Researcher: The target is an enoyl-CoA hydratase/carnithine racemase from Sphingomonas, possibly one domain of it. The site is a mostly helical surface, and the binder is a nanobody.

Target sequence: MIALTLLDDVAIVSIERPDARNALPTGAWRALAASLQTLPTRARALLLRSAVPGVFCAGADLADLARLVEDVDARTEFRRALEDAVGALAALPIPTVAAVEGGCFGAGVALALGCDLIVATPAARFGIPPARLGIGYPAGDVARLARRIGRAQAARLLFTAGSIDSAEALRIGLVDMIGDAAKLIDEIVRNDETALWLLKRTLDDPLDESLDQAFEGSFGNPRFAAGVAHYRDKA

Starting nanobody: EVQLVESGGGLVQPGRSLTLSCAASGFTFHFNIMGWYRQAPGKQRELVAAIIHTLATYADSVKGRFTISRDNAKNSIYLQMNSLRPEDTALYYCAAWVFVSKSKYWGQGTQVTVSS

Folding the sequences together gives this model.
Amino acid sequence: MIALTLLDDVAIVSIERPDARNALPTGAWRALAASLQTLPTRARALLLRSAVPGVFCAGADLADLARLVEDVDARTEFRRALEDAVGALAALPIPTVAAVEGGCFGAGVALALGCDLIVATPAARFGIPPARLGIGYPAGDVARLARRIGRAQAARLLFTAGSIDSAEALRIGLVDMIGDAAKLIDEIVRNDETALWLLKRTLDDPLDESLDQAFEGSFGNPRFAAGVAHYRDKA
Amino acid sequence: EVQLVESGGGLVQPGRSLTLSCAASGFTFHFNIMGWYRQAPGKQRELVAAIIHTLATYADSVKGRFTISRDNAKNSIYLQMNSLRPEDTALYYCAAWVFVSKSKYWGQGTQVTVSS
Repeated sequence: MIALTLLDDVAIVSIERPDARNALPTGAWRALAASLQTLPTRARALLLRSAVPGVFCAGADLADLARLVEDVDARTEFRRALEDAVGALAALPIPTVAAVEGGCFGAGVALALGCDLIVATPAARFGIPPARLGIGYPAGDVARLARRIGRAQAARLLFTAGSIDSAEALRIGLVDMIGDAAKLIDEIVRNDETALWLLKRTLDDPLDESLDQAFEGSFGNPRFAAGVAHYRDKA
Repeated sequence: EVQLVESGGGLVQPGRSLTLSCAASGFTFHFNIMGWYRQAPGKQRELVAAIIHTLATYADSVKGRFTISRDNAKNSIYLQMNSLRPEDTALYYCAAWVFVSKSKYWGQGTQVTVSS
């Protein structure tokens, strides 16, 4: 259901549940969070993808959601499992990219929003349909959506419960590029790992008091000294 | 369960040294940003030192006297405190950003008292 492999220092997290369009039950959300906790320390970036053609993630498993009608404890288990998985992904210090090559709905959108960047193919579609079922969307995921695309477009997706194609997703800023996620990952991992950790930390919490000193300290990186020496030699 | 356990505090004379330790468990240590904070009586908690991947940073008040280090094999960070001053008297806290929870986690703290 969830697989983690390491290829060329890139952690690849693959969703594979073809019979359910990669819809994930509570246990799979927990497995994802657990996999991220055991991420190989050599990982310099993370690629989140689907092993199922035409589908990224249809969201939460429908049979699992049906249990929530009467099982109050299952509601808490589901909320925590989803929150923990998406939260773990969002909190990683390394760059993360979601490759969306097909349908991405409900909790699937929340999962993709846990990544720093979303790269889609022209075939991708997006929608957040819980209002059709009379239910909410987790507050943390609403906040991530609104930060990515602004409050008005977030409200549009949430209130209409409708789907949009990849061109519209790009236009409103839900998708960051139409293209090849593997190629983008290659561009990212050419850069200094410590610098990427610092830049991501700065993006995530720019008011953290450690960041001024971290910026100043980053000039001690040998890669900077080597780069400066190169320019001086050319002069 | 995320746990951060500090040790190594105590009473020392000005000019002497102490090493604080923080043992971490319940999360993948390598991928977390770690640091030391302190809180003196009647003051707010302040950053002392942090490690972001391999980058160590320090508050201006401790630069040149304190050194933060990390041992991934022991899931631990350390704070070597040299040339201690009475102004360094505080409760010292280990902190981690644990990626599963969006929250900074804190230890219970270890007291450092610098007094003649």

Modeller: The structures and binding effects discussed here are all predicted rather than measured. Numbering runs sequentially along each chain, not by an antibody scheme.

Researcher: Is L55V, in the binder's CDR2, an upgrade?

Modeller: No, it is predicted to be a large downgrade. Binder Leu55 rests against target Ala214, Gly217 and Ser218, whereas the valine candidate has no reliable placement on the target. The shorter side chain may fail to reach these small residues. The start remains the running best.

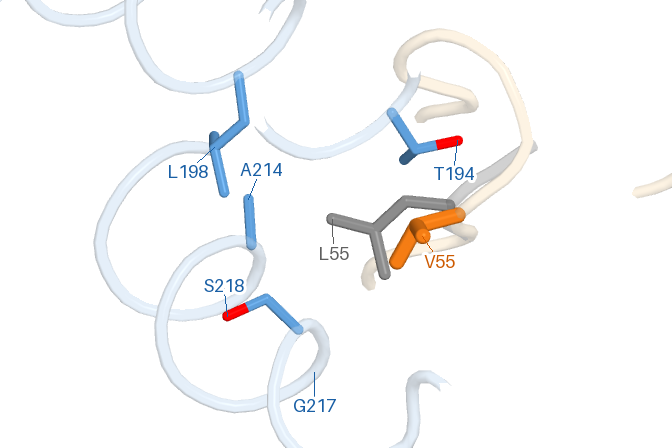
L55V overlaid on the earlier pose, with the old side chain gray, the new one orange, and target residues including Ala214, Gly217 and Ser218 blue. The close-ups each come from a single predicted structure, whose polar contacts are dashed; the text follows the consensus of the predictions, so the two can differ.

Researcher: Assuming the I33D candidate were built, would it beat the running best at binding the target?

Modeller: Most likely, yes, by the prediction. In CDR1, binder Ile33 simply leans on target Arg201. Aspartate forms a salt bridge with that arginine and a hydrogen bond to target Trp197. Matching the positive charge probably outweighs the loss of hydrogen bonds from binder Thr28 and His30 to the target backbone. I33D is carried forward.

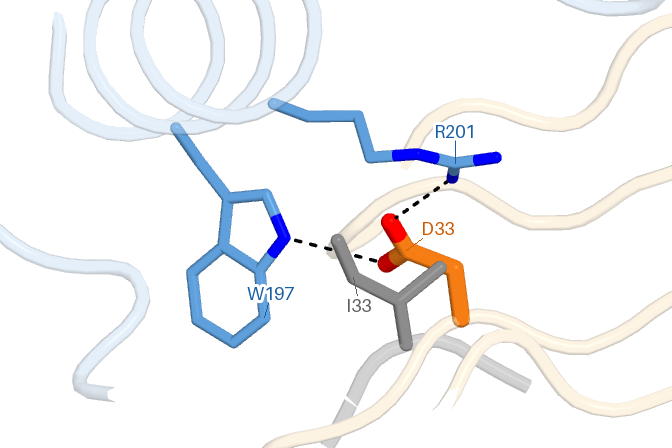
I33D beside target Trp197 and Arg201.

Researcher: Would the I52W candidate bind less well than the running best?

Modeller: Yes, far less well, as modelled. Binder Ile52 in CDR2 sits against target Leu198, and tryptophan leaves no trustworthy bound arrangement. Its large ring system is probably too bulky there.

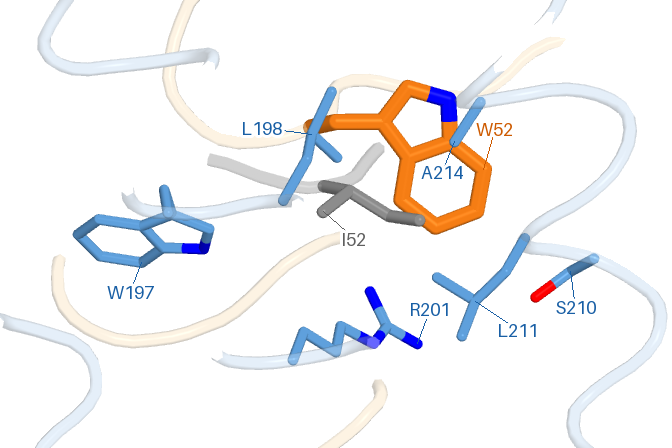
I52W near target Trp197, Leu198 and Arg201.

Researcher: Is L55M with T57Y an upgrade?

Modeller: No, a predicted downgrade. Binder Met55 gives up leucine's contacts and only grazes target Thr194. Binder Tyr57 keeps threonine's contacts with target Gln213 and Ala214 and adds Gly217. The lost leucine packing is a plausible cause, but the swaps come together.

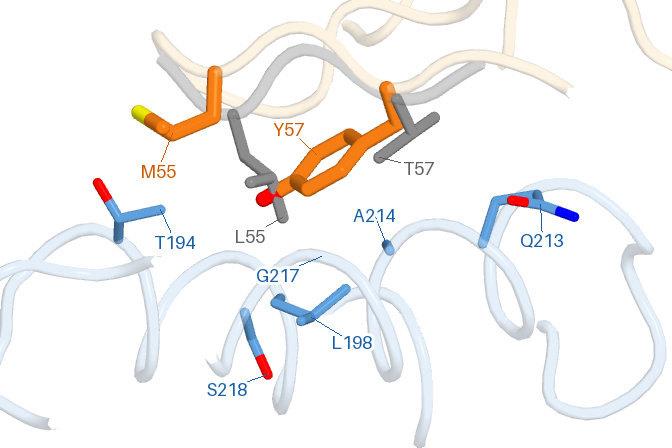
T57Y and L55M near target Thr194, Gln213, Ala214 and Gly217.

Researcher: If a candidate with I52W and W97R were built, would it beat the running best?

Modeller: Probably not; it is expected to fall short. Binder Trp52 reaches beyond target Leu198 to Arg201, Leu211 and Ala214, but the nanobody shifts and its Asp33 loses the hydrogen bond to target Trp197. In CDR3, binder Trp97 lies against target Arg201 and Asp205, while its arginine replacement finds no lasting partner. The contacts don't settle why this pair suffers less than I52W alone.

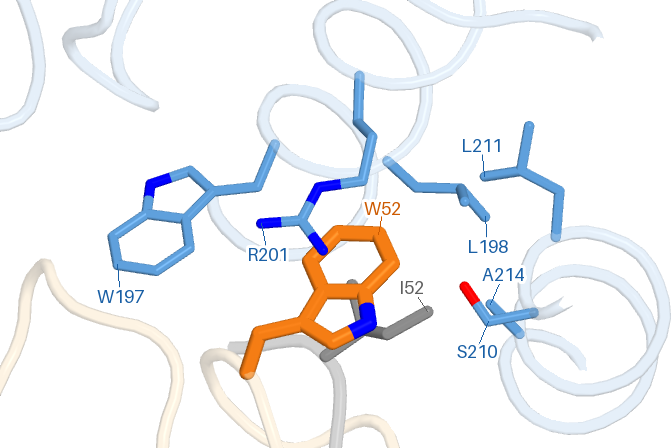
I52W among target Leu198, Arg201, Leu211 and Ala214.

Researcher: Would T54S with F99Y bind less well than the running best?

Modeller: No, about as well, by the prediction. Serine preserves the hydroxyl and the hydrogen bond that binder Thr54 offers target Thr194. Binder Tyr99, like phenylalanine, touches target Ala91, Pro93 and Arg201, but trades packing against Trp197 for a hydrogen bond. Both swaps are conservative, and neither is kept.

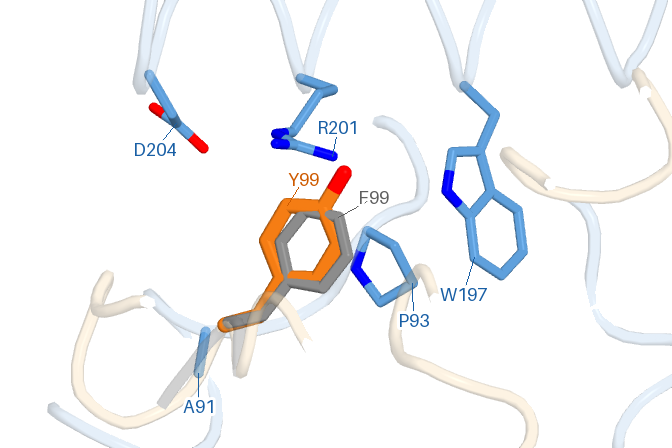
F99Y beside target Ala91, Pro93, Trp197 and Arg201.

Researcher: Is H53Y with L55G an upgrade?

Modeller: No, it is computed to be a severe downgrade. In the running best, binder His53 nestles against target Glu193, Thr194 and Trp197, and binder Leu55 covers the patch around target Gly217. The candidate cannot be placed with confidence. Given the valine result, removing the leucine side chain is the likelier culprit.

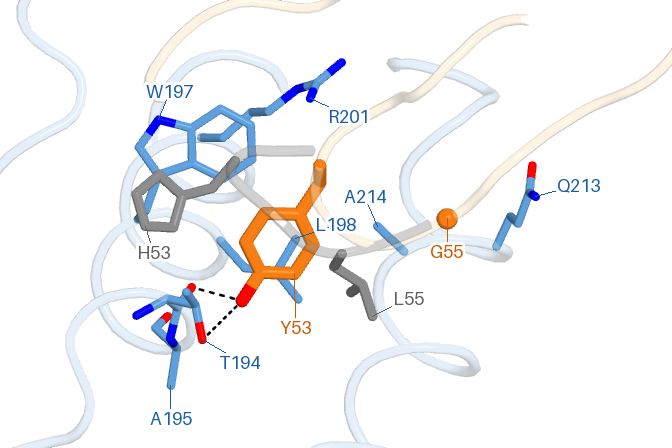
H53Y and L55G near target Thr194, Trp197 and Ala214.

Researcher: Assuming A50N and F99R were combined, would that beat the running best?

Modeller: Most likely, yes, and by a wide predicted margin. Binder Ala50 in CDR2 hardly reaches target Ser210, while asparagine hydrogen-bonds to it. In CDR3, binder Arg99 keeps phenylalanine's contacts with target Ala91 and Pro93, drops those with Trp197 and Arg201, and takes over a salt bridge to target Asp204 from binder Lys102. Arginine's long stem and charged tip seem suited to a nonpolar patch beside an acid, though neither swap can be credited alone. Both are carried forward.

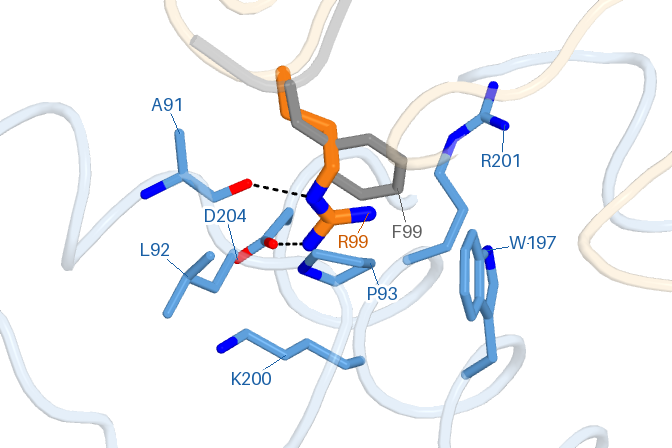
F99R beside target Ala91, Pro93 and Asp204.

Researcher: Would D33T with W97Y bind less well than the running best?

Modeller: Yes, the modelled binding is weaker. Binder Thr33 offers target Arg201 a hydrogen bond in place of aspartate's salt bridge, and loses the bond to target Trp197. Binder Tyr97 still touches target Arg201 and Asp205, but lacks tryptophan's contact with Asp204 and hydrogen bond to Asp205. The missing negative charge may be the main cost.

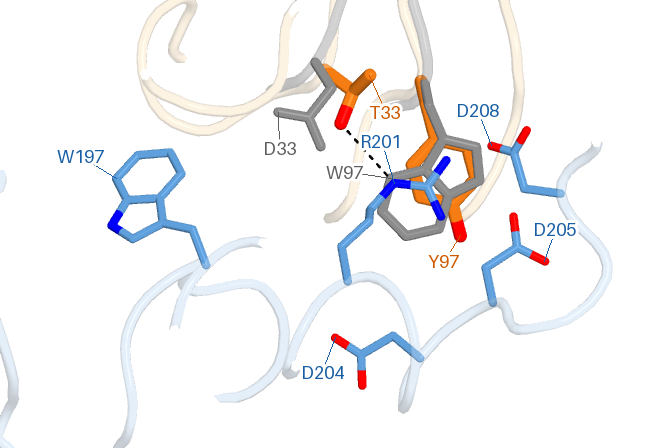
W97Y and D33T near target Trp197, Arg201 and Asp205.

Researcher: Is D33Y with T54N an upgrade?

Modeller: No, the prediction is a downgrade. Binder Tyr33 lies against target Trp197 and Arg201 without aspartate's hydrogen bond or salt bridge. Binder Asn54 only brushes target Thr194, to which threonine hydrogen-bonds. Both swaps remove polar links, so either could be responsible.

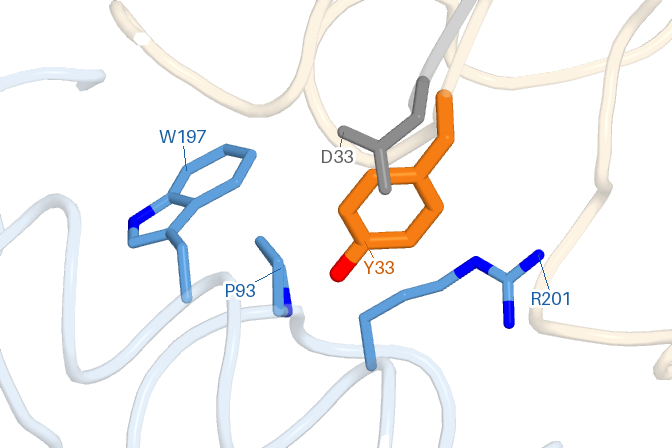
D33Y beside target Pro93, Trp197 and Arg201.

Researcher: If H53Y and W97Y were built together, would they beat the running best?

Modeller: Probably not; the two designs are predicted to be even. Binder Tyr53 covers the same target residues as histidine, with its hydrogen bond moving from Thr194 to Glu193. Binder Tyr97 loses the hydrogen bond to target Asp205 but stays against it and Arg201. Another aromatic ring appears adequate at both positions, and the running best stands.

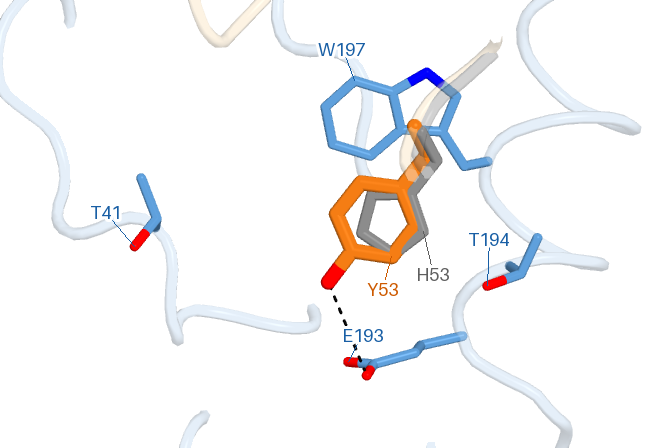
H53Y beside target Glu193, Thr194 and Trp197.

Researcher: Would L55I with K104R bind less well than the running best?

Modeller: Yes, it is expected to bind less well. Binder Ile55 keeps target Gly217 and Ser218 but exchanges Ala214 for Thr194 and Leu198. In CDR3, binder Lys104 pairs with target Asp208 and Glu209; arginine retains only Asp208 and comes near the like-charged target Arg201. Binder Asp33 and Asn50 also lose hydrogen bonds. Altered packing, repulsion or both may be to blame.

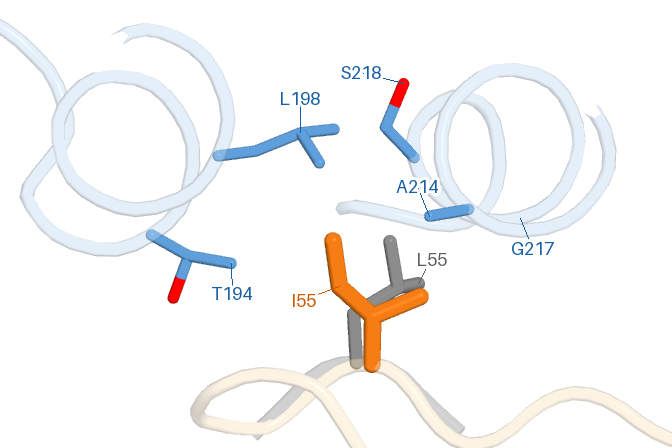
L55I near target Thr194, Leu198, Gly217 and Ser218.

Researcher: Is K104G an upgrade?

Modeller: No, a computed downgrade. Glycine gives up binder Lys104's salt bridges to target Asp208 and Glu209 and makes no stable contact of its own. This suggests the position benefits from a side chain that reaches that polar patch.

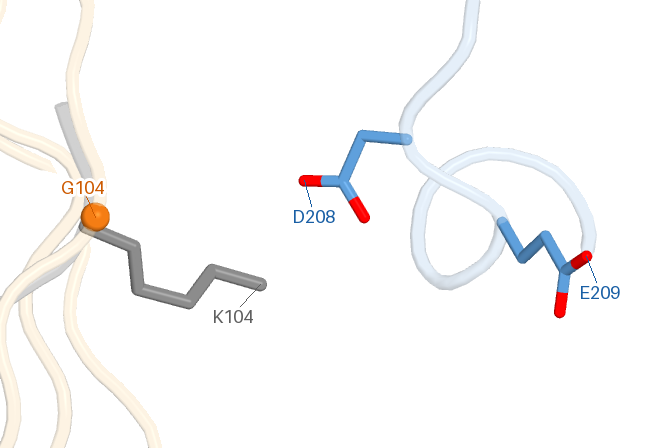
K104G near target Asp208 and Glu209.

Researcher: Assuming the candidate with V100R and K104Y were built, would it beat the running best?

Modeller: Most likely, yes; predicted binding improves. Binder Val100 in CDR3 touches only target Ala91, while arginine also lies along Gly87 and forms a salt bridge with Asp84. Binder Tyr104 replaces lysine's salt bridges with hydrogen bonds to target Arg201, Asp208 and Ser210. Binder Lys102 regains its bridge to target Asp204, though binder Asn50 loses its bond to target Ser210. The broader polar network probably helps, but each swap's share is unknown. Both are kept.

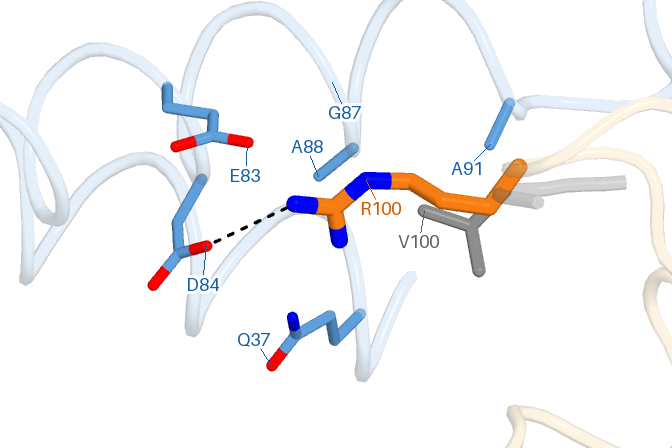
V100R beside target Asp84, Gly87 and Ala91.

Researcher: Would W97Y alone bind less well than the running best?

Modeller: No, about as well, as modelled. Binder Tyr97 stays against target Arg201 and Asp205, without tryptophan's Asp204 contact or Asp205 hydrogen bond. Binder Arg99 and Lys102 lose their salt bridges to target Asp204, while the former gains contact with target Arg201. Those bridges may therefore be dispensable or compensated for. Tryptophan stays.

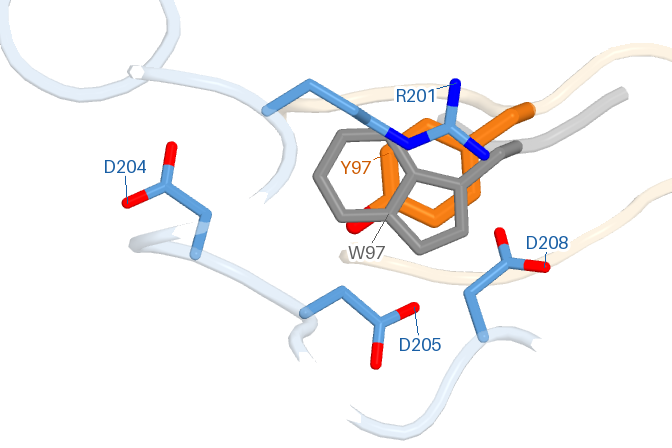
W97Y beside target Arg201, Asp204 and Asp205.

Researcher: Which design is best overall?

Modeller: The one carrying I33D, A50N, F99R, V100R and K104Y, which has a confidently modelled interface and is predicted to bind far better than the start.

Its sequence: EVQLVESGGGLVQPGRSLTLSCAASGFTFHFNDMGWYRQAPGKQRELVANIIHTLATYADSVKGRFTISRDNAKNSIYLQMNSLRPEDTALYYCAAWVRRSKSYYWGQGTQVTVSS

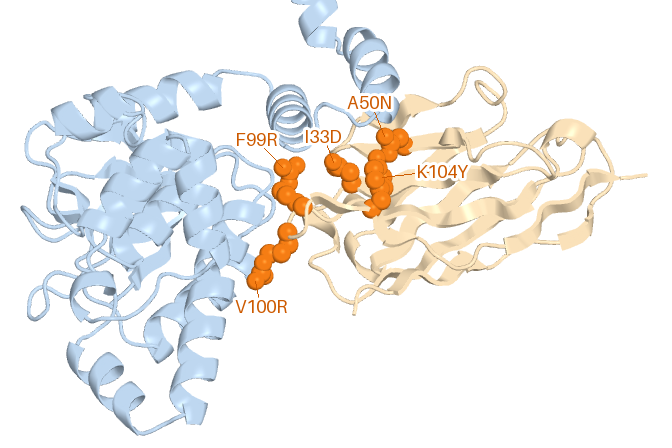
The final complex, with the target pale blue, the binder pale orange, and side chains that differ from the start as orange spheres.

Researcher: What does this target want from a binder?

Modeller: The predictions favor closely fitted nonpolar side chains in CDR2: isoleucine at binder position 52 against target Leu198, and leucine at 55 over target Ala214, Gly217 and Ser218. In CDR1 they favor aspartate at 33, facing target Arg201 and Trp197.

In CDR3 they favor arginines at 99 and 100, running past target Ala91 toward acidic residues, and tyrosine at 104 near target Asp208. Those choices, like asparagine at 50, are supported only as paired swaps. There is some latitude elsewhere on the binder: histidine or tyrosine at 53, threonine or serine at 54, and tryptophan or tyrosine at 97.

The predictions argue against bulk at 52, replacing the leucine at 55, removing the charge at 33, and stripping the side chain from 104.